The target is a UPF0033 domain-containing protein from Thermocladium.

Target sequence: MSQVYEIDVKGVECPQPINAVAKELSKMPIGTQFRIITDNYVCYMMLQRLLKMLGERIDSTTEHEDAEEYEIMATRLM

Starting nanobody, numbered sequentially along the chain: EVQLVESGGGLVQAGGSLGLSCSASGLTVSNSLSGWYRQAPGKQREFVARIYLAGNTDYADTVKGRFTISRDNAKNTVYLQMNSLKPEDTAVYYCSSMSLFGDEYWGQGTLVTVSS

This is the structural model for those sequences.
Amino acid sequence: MSQVYEIDVKGVECPQPINAVAKELSKMPIGTQFRIITDNYVCYMMLQRLLKMLGERIDSTTEHEDAEEYEIMATRLM
Amino acid sequence: EVQLVESGGGLVQAGGSLGLSCSASGLTVSNSLSGWYRQAPGKQREFVARIYLAGNTDYADTVKGRFTISRDNAKNTVYLQMNSLKPEDTAVYYCSSMSLFGDEYWGQGTLVTVSS
């Protein structure tokens, strides 16, 4: 079974997802893998910066060409 | 406009100490990922130290136990305290910072020369 924690912020205007994701991270044990899905490219870029600023590991990023959907896979390290 | 200005570089004897400062304007260091990098002549820039948003720190293996990064939020300044300096630490030291709104910003660099 996948144990990836899902954070879906599609349909949420930037920068609202930044605070939402930070709140969800505070609930996660260290070592948790998580996925963030957004439909806003600016938030997709800002979320990557947020994770770097917090010291979390970005494992992969995916841009779904036709769906305007952006995915960040990451691991809670701090 | 974001500006990072390094200061504190100079000539120091091996075994000595030197403190570097990075004064920021146009961004707030308390809300940034900040760090120090260095570049010796003919070499690639290398990571030295960083301080994360929450205040936890990370160091290159070559400087652990000798260098300390810190920040003073009231002065909007990031510091690098360098102790037990070696000739191999000779380099131009660069401050960097990144916020949510942009890529990394860099200072002009400050030269540190460690003589034997």
């Amino acid at each position: 079974m996948s144990q990836v924690y899902e954070i879906d912020v599609k349909g949420v205007e930037c920068p609202q997802p930044i605070n939402a994701v930070a709140k969800e991270l505070s609930k996660m044990p260290i070592g948790t893998q998580f996925r963030i899905i957004t439909d806003n490219y600016v938030c997709y870029m800002m979320l990557q910066r947020l994770l770097k600023m917090l010291g979390e590991r970005i494992d992969s990023t995916t841009e779904h060409e036709d769906a305007e959907e952006y995915e960040i896979m990451a691991t809670r390290l701090m | 406009e974001v500006q990072l200005v390094e200061s504190g570089g100079g000539l120091v004897q091996a075994g000595g100490s030197l403190g570097l400062s990075c004064s920021a304007s146009g961004l707030t260091v308390s809300n940034s990922l900040s760090g120090w990098y260095r570049q010796a002549p003919g070499k690639q820039r290398e990571f030295v130290a960083r301080i994360y948003l929450a205040g936890n720190t990370d160091y290159a293996d070559t400087v652990k136990g000798r260098f300390t990064i810190s920040r003073d939020n009231a002065k909007n300044t990031v510091y690098l305290q360098m102790n037990s300096l070696k000739p191999e630490d000779t380099a131009v030291y660069y401050c960097s910072s990144m916020s949510l709104f942009g890529d990394e910003y860099w200072g002009q660099g400050t030269l540190v020369t460690v003589s034997s």

All structures and outcomes here are computed predictions, and none comes from an experiment.

## Step 1: L53R and L100S

Two binder leucines become polar. L53 in CDR2 lies against target M53 and L54, with a backbone-to-backbone hydrogen bond to M53. L100 in CDR3 touches target L50 and M53, and its backbone hydrogen bonds to R49.

By the model, this variant is far less likely to bind, so the starting design remains the running best. No reliable binding pose emerges. Removing two greasy side chains from a hydrophobic helix face is the probable cause, though their effects cannot be separated.

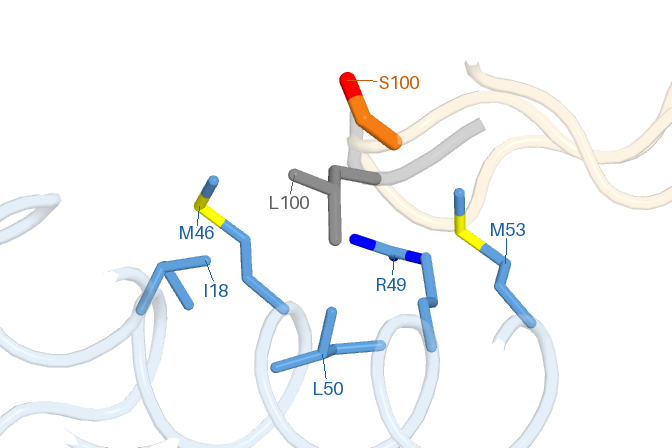
L100S, overlaid on the earlier design's pose, with the old side chain in gray, the new one in orange and target I18, M46, R49, L50 and M53 in blue. Only one of the repeated predictions is pictured each time, with dashes for its possible hydrogen bonds; the text goes by what most predictions agree on, which may be fewer bonds.

## Step 2: A54R

Binder A54 in CDR2, which has no consistent contact with the target, becomes arginine.

The model rates the mutant more likely to bind, and it becomes the running best. R54 lies along target L54, forms a salt bridge with E56 and hydrogen bonds to the backbone of M78. Binder L100 also picks up target I18. The long, positive side chain reaches partners that alanine cannot, which apparently outweighs having the like charge of target R76 nearby.

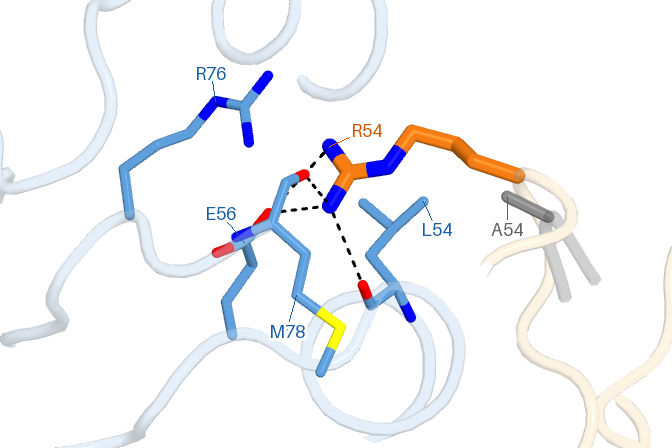
A54R with target L54, E56, R76 and M78.

## Step 3: Y52F

This mutation removes the hydroxyl from binder Y52, a CDR2 residue resting against target L54, G55 and M78.

The predicted chance of binding is about the same, and the running best keeps its tyrosine. F52 holds those contacts and also touches target M53. This suggests that the ring does the work and the hydroxyl adds little.

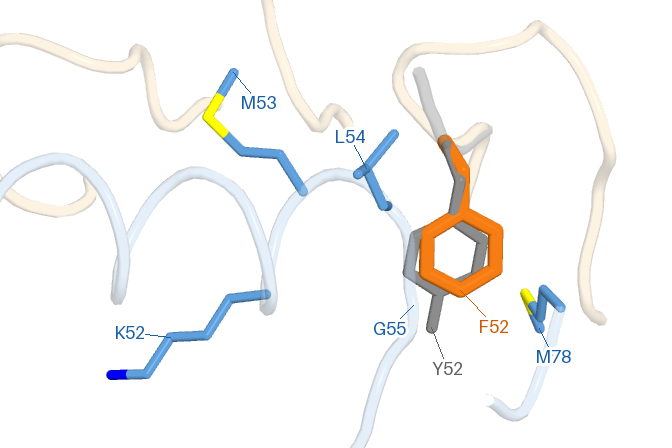
Y52F with target K52, M53, L54, G55 and M78.

## Step 4: F101Y

Here a hydroxyl is added to binder F101, which sits in CDR3 against target M46.

Binding becomes more likely in the model, so F101Y joins A54R in the running best. Y101 still touches M46, and over in CDR2, binder R54 gains a hydrogen bond to the backbone of target A22. The hydroxyl has no evident partner, so the local contacts do not explain the gain.

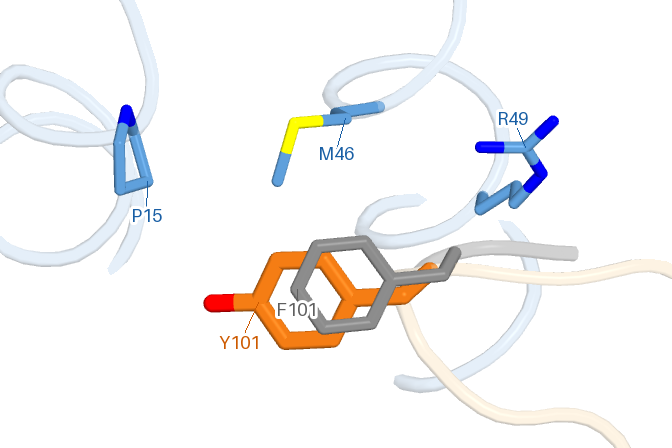
F101Y with target P15, M46 and R49.

## Step 5: G102D

Binder G102 in CDR3, which at this point only grazes target R49, becomes aspartate.

The model finds this variant about as likely to bind as the running best, and the mutation is dropped. Despite its opposite charge, D102 hardly engages R49. Binder D103 does gain a salt bridge to that arginine, while binder R54 loses its hydrogen bond to target A22, and these changes may cancel.

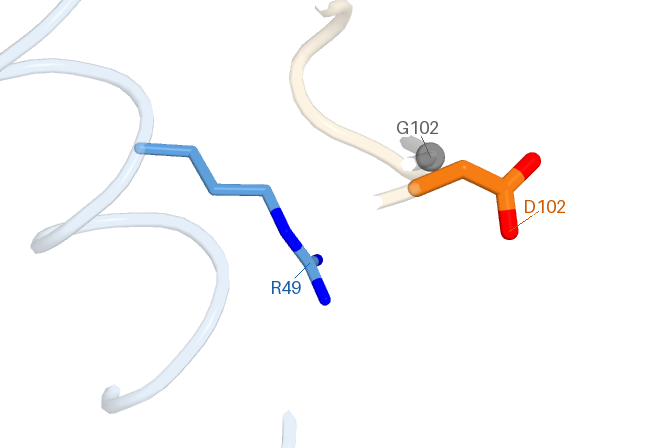
G102D with target R49.

## Step 6: S32Q and M98Y

Binder S32 in CDR1 makes only glancing contact with target M53. Binder M98 in CDR3 lies against target R49 and M53.

Together the mutations make binding more likely by the model, and both are carried forward. Q32 stays as peripheral as the serine, whereas Y98 spans target R49, K52 and M53. In CDR2, R54 gains contact with target S26 and regains its salt bridge with E56, and binder N56 hydrogen bonds to the backbone of target M78. A broad ring plausibly suits methionine and the aliphatic stems of arginine and lysine, but neither mutation is tested alone, so the credit goes to the pair.

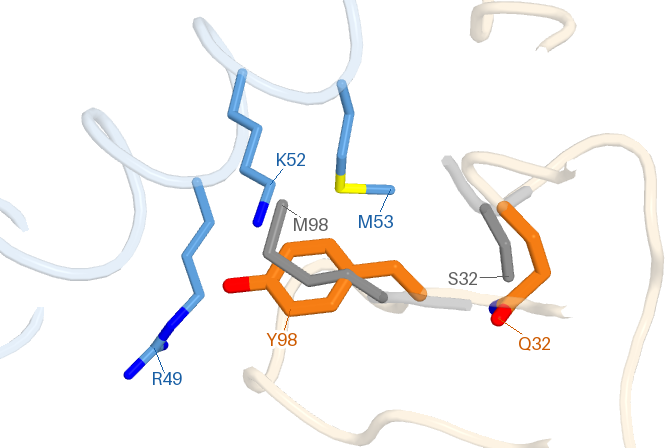
M98Y and S32Q with target R49, K52 and M53.

## Step 7: L53W

Tryptophan replaces binder L53, which touches target M53 and L54 and shares a backbone hydrogen bond with M53.

The result is less likely to bind, according to the model, and the running best keeps leucine. W53 preserves those interactions and also reaches target I18 and L50, so lost contacts do not explain the drop. The rigid indole may simply fit this surface less comfortably, even though it covers more of it.

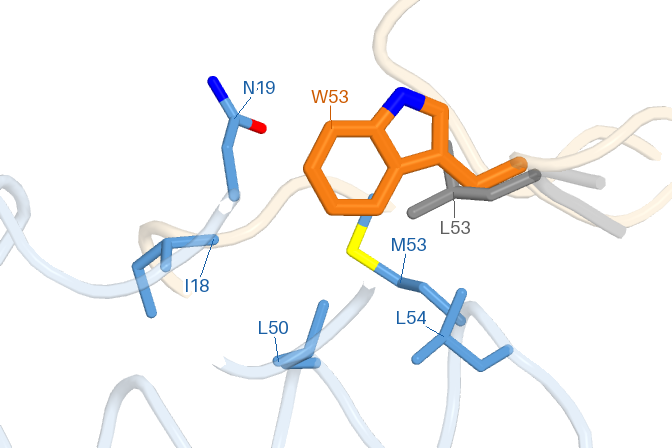
L53W with target I18, N19, L50, M53 and L54.

## Step 8: Y101Q

Binder Y101, whose ring leans on target M46, is exchanged for a flexible, polar glutamine.

The modelled likelihood of binding is essentially unchanged, and Y101 stays. Q101 only brushes target M46 and R49, so close ring contact with M46 seems dispensable. Since tyrosine beats phenylalanine and glutamine matches tyrosine, this position may favor a polar tip.

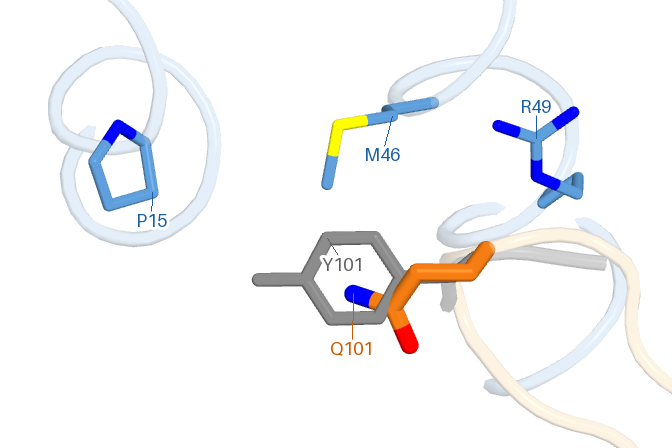
Y101Q with target P15, M46 and R49.

## Step 9: L53R and L100D

Both mutations put a charge in place of a binder leucine. L53 contacts target M53 and L54. L100 is by now nestled among target I18, M46, R49, L50 and M53, with its backbone hydrogen bonded to R49.

The model makes binding far less likely, and neither mutation is kept. It cannot place the nanobody with any confidence. Burying charges against a mostly nonpolar surface should be costly, and nearby target R49 evidently does not rescue the aspartate variant. As in step 1, L53R is present, so the effect at position 100 is not isolated.

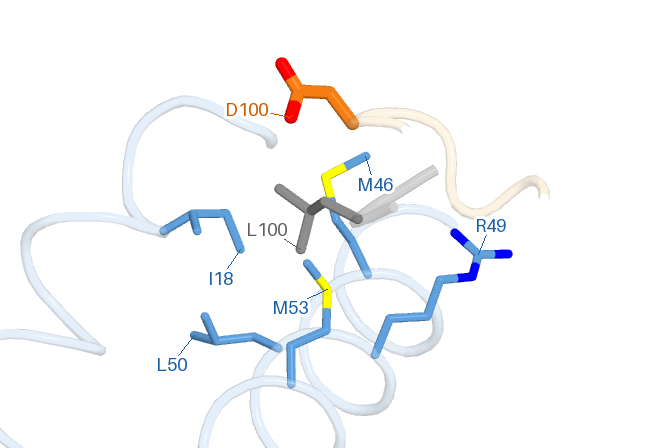
L100D, overlaid on the earlier design's pose, with target I18, M46, R49, L50 and M53.

## Step 10: L53S

This time binder L53 changes alone, with a small, polar serine replacing the side chain that meets target M53 and L54.

Predicted binding is far less likely, and the running best stands. The variant has no dependable pose. Serine could in principle make the same backbone hydrogen bond to target M53, so the loss points to leucine's hydrophobic side chain, which may also hold that backbone in position.

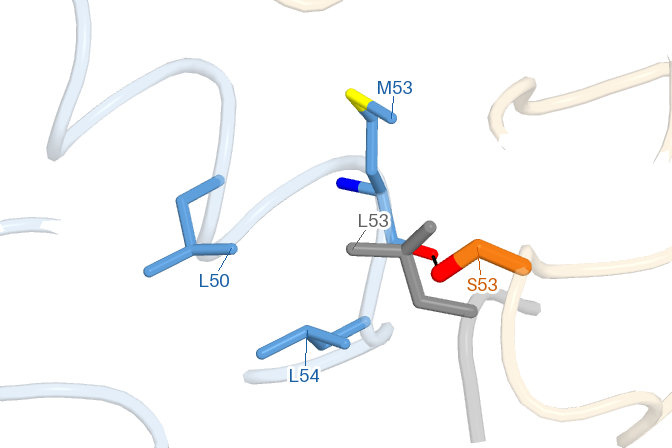
L53S with target L50, M53 and L54.

## Step 11: L33G and S99Y

Binder L33 in CDR1, which contacts target K52 and M53, loses its side chain. Binder S99 in CDR3, in light contact with target R49 and M53, gains a large ring.

This pair is much less likely to bind in the model and is discarded. No convincing complex is predicted. Glycine removes hydrophobic contact and may loosen CDR1, while tyrosine may crowd CDR3. Either or both could be responsible.

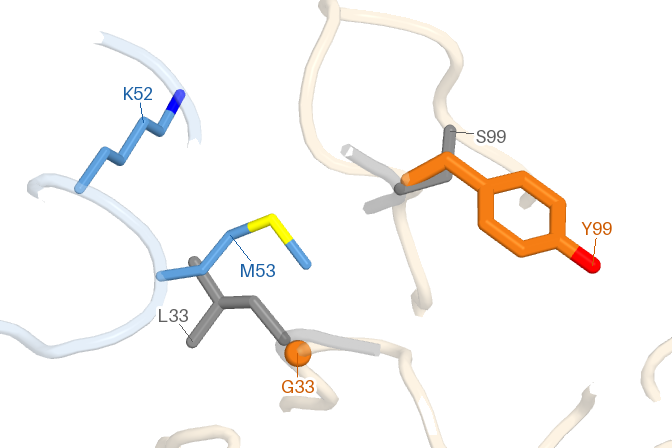
L33G and S99Y, overlaid on the earlier design's pose, with target K52 and M53.

## Step 12: R54I and G102S

Binder R54 touches target S26 and L54, forms a salt bridge with E56 and hydrogen bonds to the backbone of A22. Binder G102 just skims target R49.

The modelled chance of binding falls steeply, leaving the running best unchanged. The pose is too uncertain to read contacts from. Isoleucine can supply neither the salt bridge nor the side-chain hydrogen bond, which is a plausible cause. Position 102 tolerates aspartate in step 5, but a contribution from serine cannot be excluded.

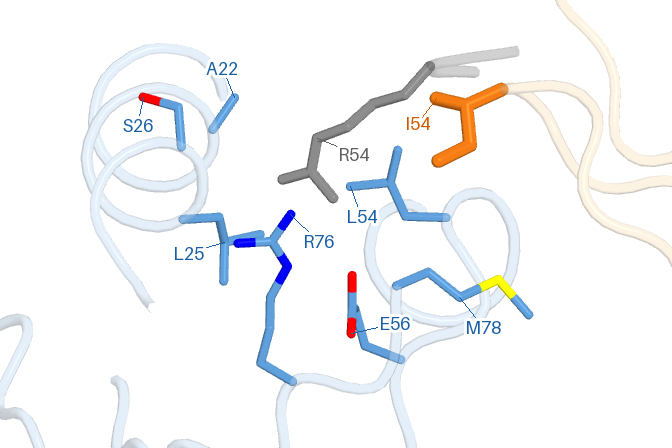
R54I with target A22, L25, S26, L54, E56, R76 and M78.

## Step 13: Y52S

Serine replaces binder Y52, which now covers target M53, L54, G55 and M78.

By the model, the mutant is far less likely to bind, so tyrosine is retained. The nanobody no longer finds a well-defined position on the target. Read alongside Y52F, this supports the idea that the hydroxyl is optional but the ring is needed to span the end of the target helix and neighboring M78.

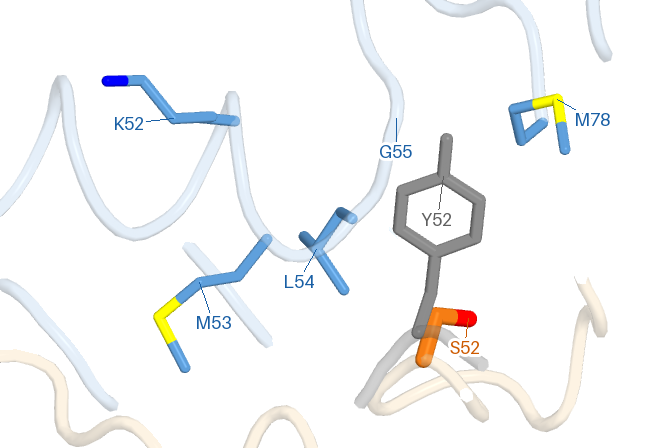
Y52S with target K52, M53, L54, G55 and M78.

## Step 14: S99V

Binder S99, with its marginal contacts to target R49 and M53, becomes valine.

The model judges binding far less likely, and serine stays in the running best. V99 makes the same faint contacts, but CDR2 suffers: Y52 loses target M53, R54 loses target S26, and N56 loses its hydrogen bond to target M78. Adding a branched side chain or removing the hydroxyl may reshape CDR3 and shift how the whole nanobody sits.

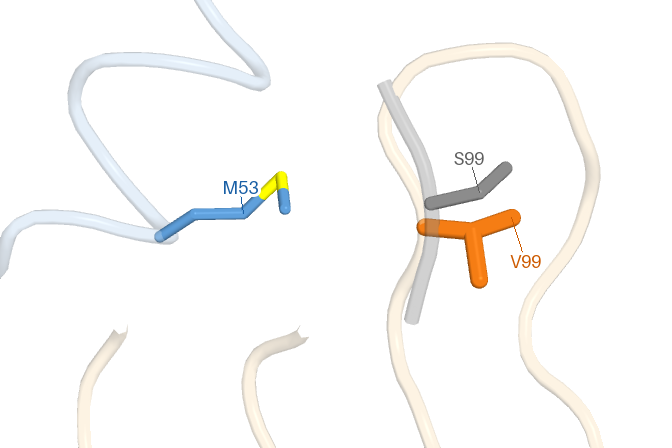
S99V with target M53.

## Step 15: Y52F and L53F

Adjacent binder residues in CDR2 both become phenylalanine. Y52 rests on target M53, L54, G55 and M78, and L53 meets target M53 and L54.

The double mutant comes out far less likely to bind in the model and is not kept. Both rings retain their predecessors' contacts, and the backbone hydrogen bond to target M53 survives, so the contacts offer no explanation. Because Y52F is neutral in an earlier design and L53W is unfavorable, a ring at binder position 53 is the likelier culprit, although L53F is not tested alone.

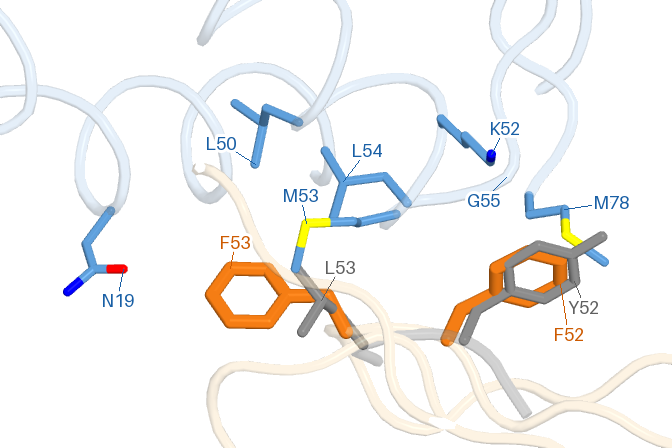
Y52F and L53F with target N19, L50, K52, M53, L54, G55 and M78.

## Step 16: R54G and Y98K

Glycine replaces binder R54, which engages target A22, S26, L54 and E56. Lysine replaces binder Y98, which lies across target R49, K52 and M53.

Binding is far less likely by the model, and the running best holds. G54 makes no lasting contact, K98 only grazes target M53, and binder N56 loses its hydrogen bond to target M78. The drop could reflect the missing salt bridge, the missing ring, a positive charge placed near target R49 and K52, or some combination.

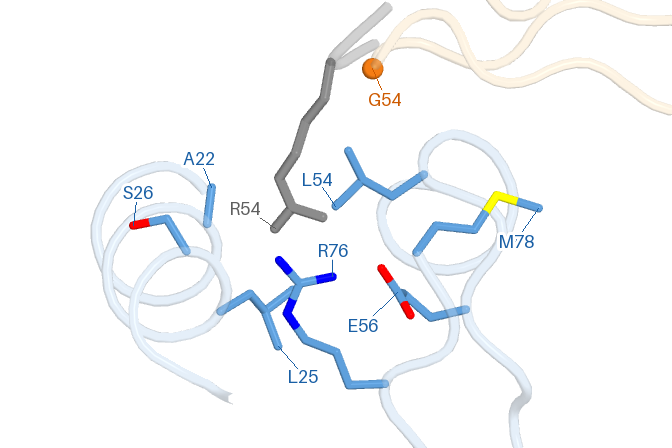
R54G with target A22, L25, S26, L54, E56, R76 and M78.

## The best design and what the target wants

The best design overall comes from step 6 and carries S32Q, A54R, M98Y and F101Y. By the model it is far more likely to bind than the starting nanobody, and its interface is predicted with moderate confidence.

Final sequence: EVQLVESGGGLVQAGGSLGLSCSASGLTVSNQLSGWYRQAPGKQREFVARIYLRGNTDYADTVKGRFTISRDNAKNTVYLQMNSLKPEDTAVYYCSSYSLYGDEYWGQGTLVTVSS

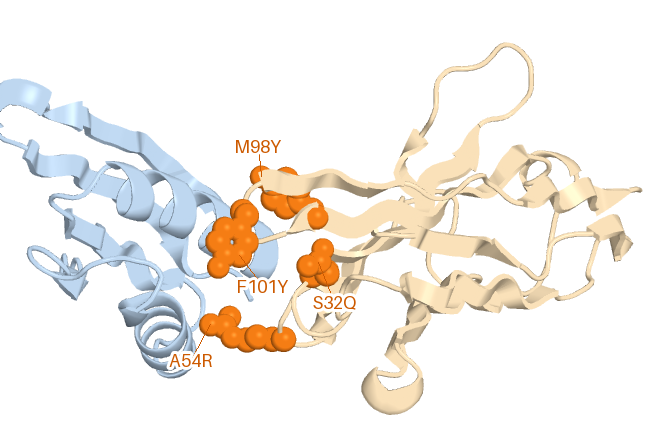
The whole final complex, with the target in pale blue, the binder in pale orange and the side chains that differ from the start as orange spheres.

The predictions favor a binder that surrounds target M53 and its neighbors L50 and L54 with well-fitted hydrophobic side chains. In CDR2, that means an aromatic ring at 52 and leucine at 53, whose backbone pairs with target M53. Beside them, arginine at 54 reaches target E56, and binder N56 hydrogen bonds to the backbone of target M78.

The favored design also has L33, Y98 and L100 against the same target helix, although each is changed only alongside another mutation. Binder position 99 does best as serine despite its slight contact. There is more freedom at 101, where tyrosine and glutamine both serve, and at 102, which accepts glycine or aspartate.

The predictions argue against polar or bulky aromatic residues at binder position 53, losing the ring at 52, and enlarging 99. On the weaker evidence of paired mutations, they also discourage stripping the side chain from 33, a positive charge at 98, a polar residue at 100, and trading the arginine at 54 for something short or nonpolar.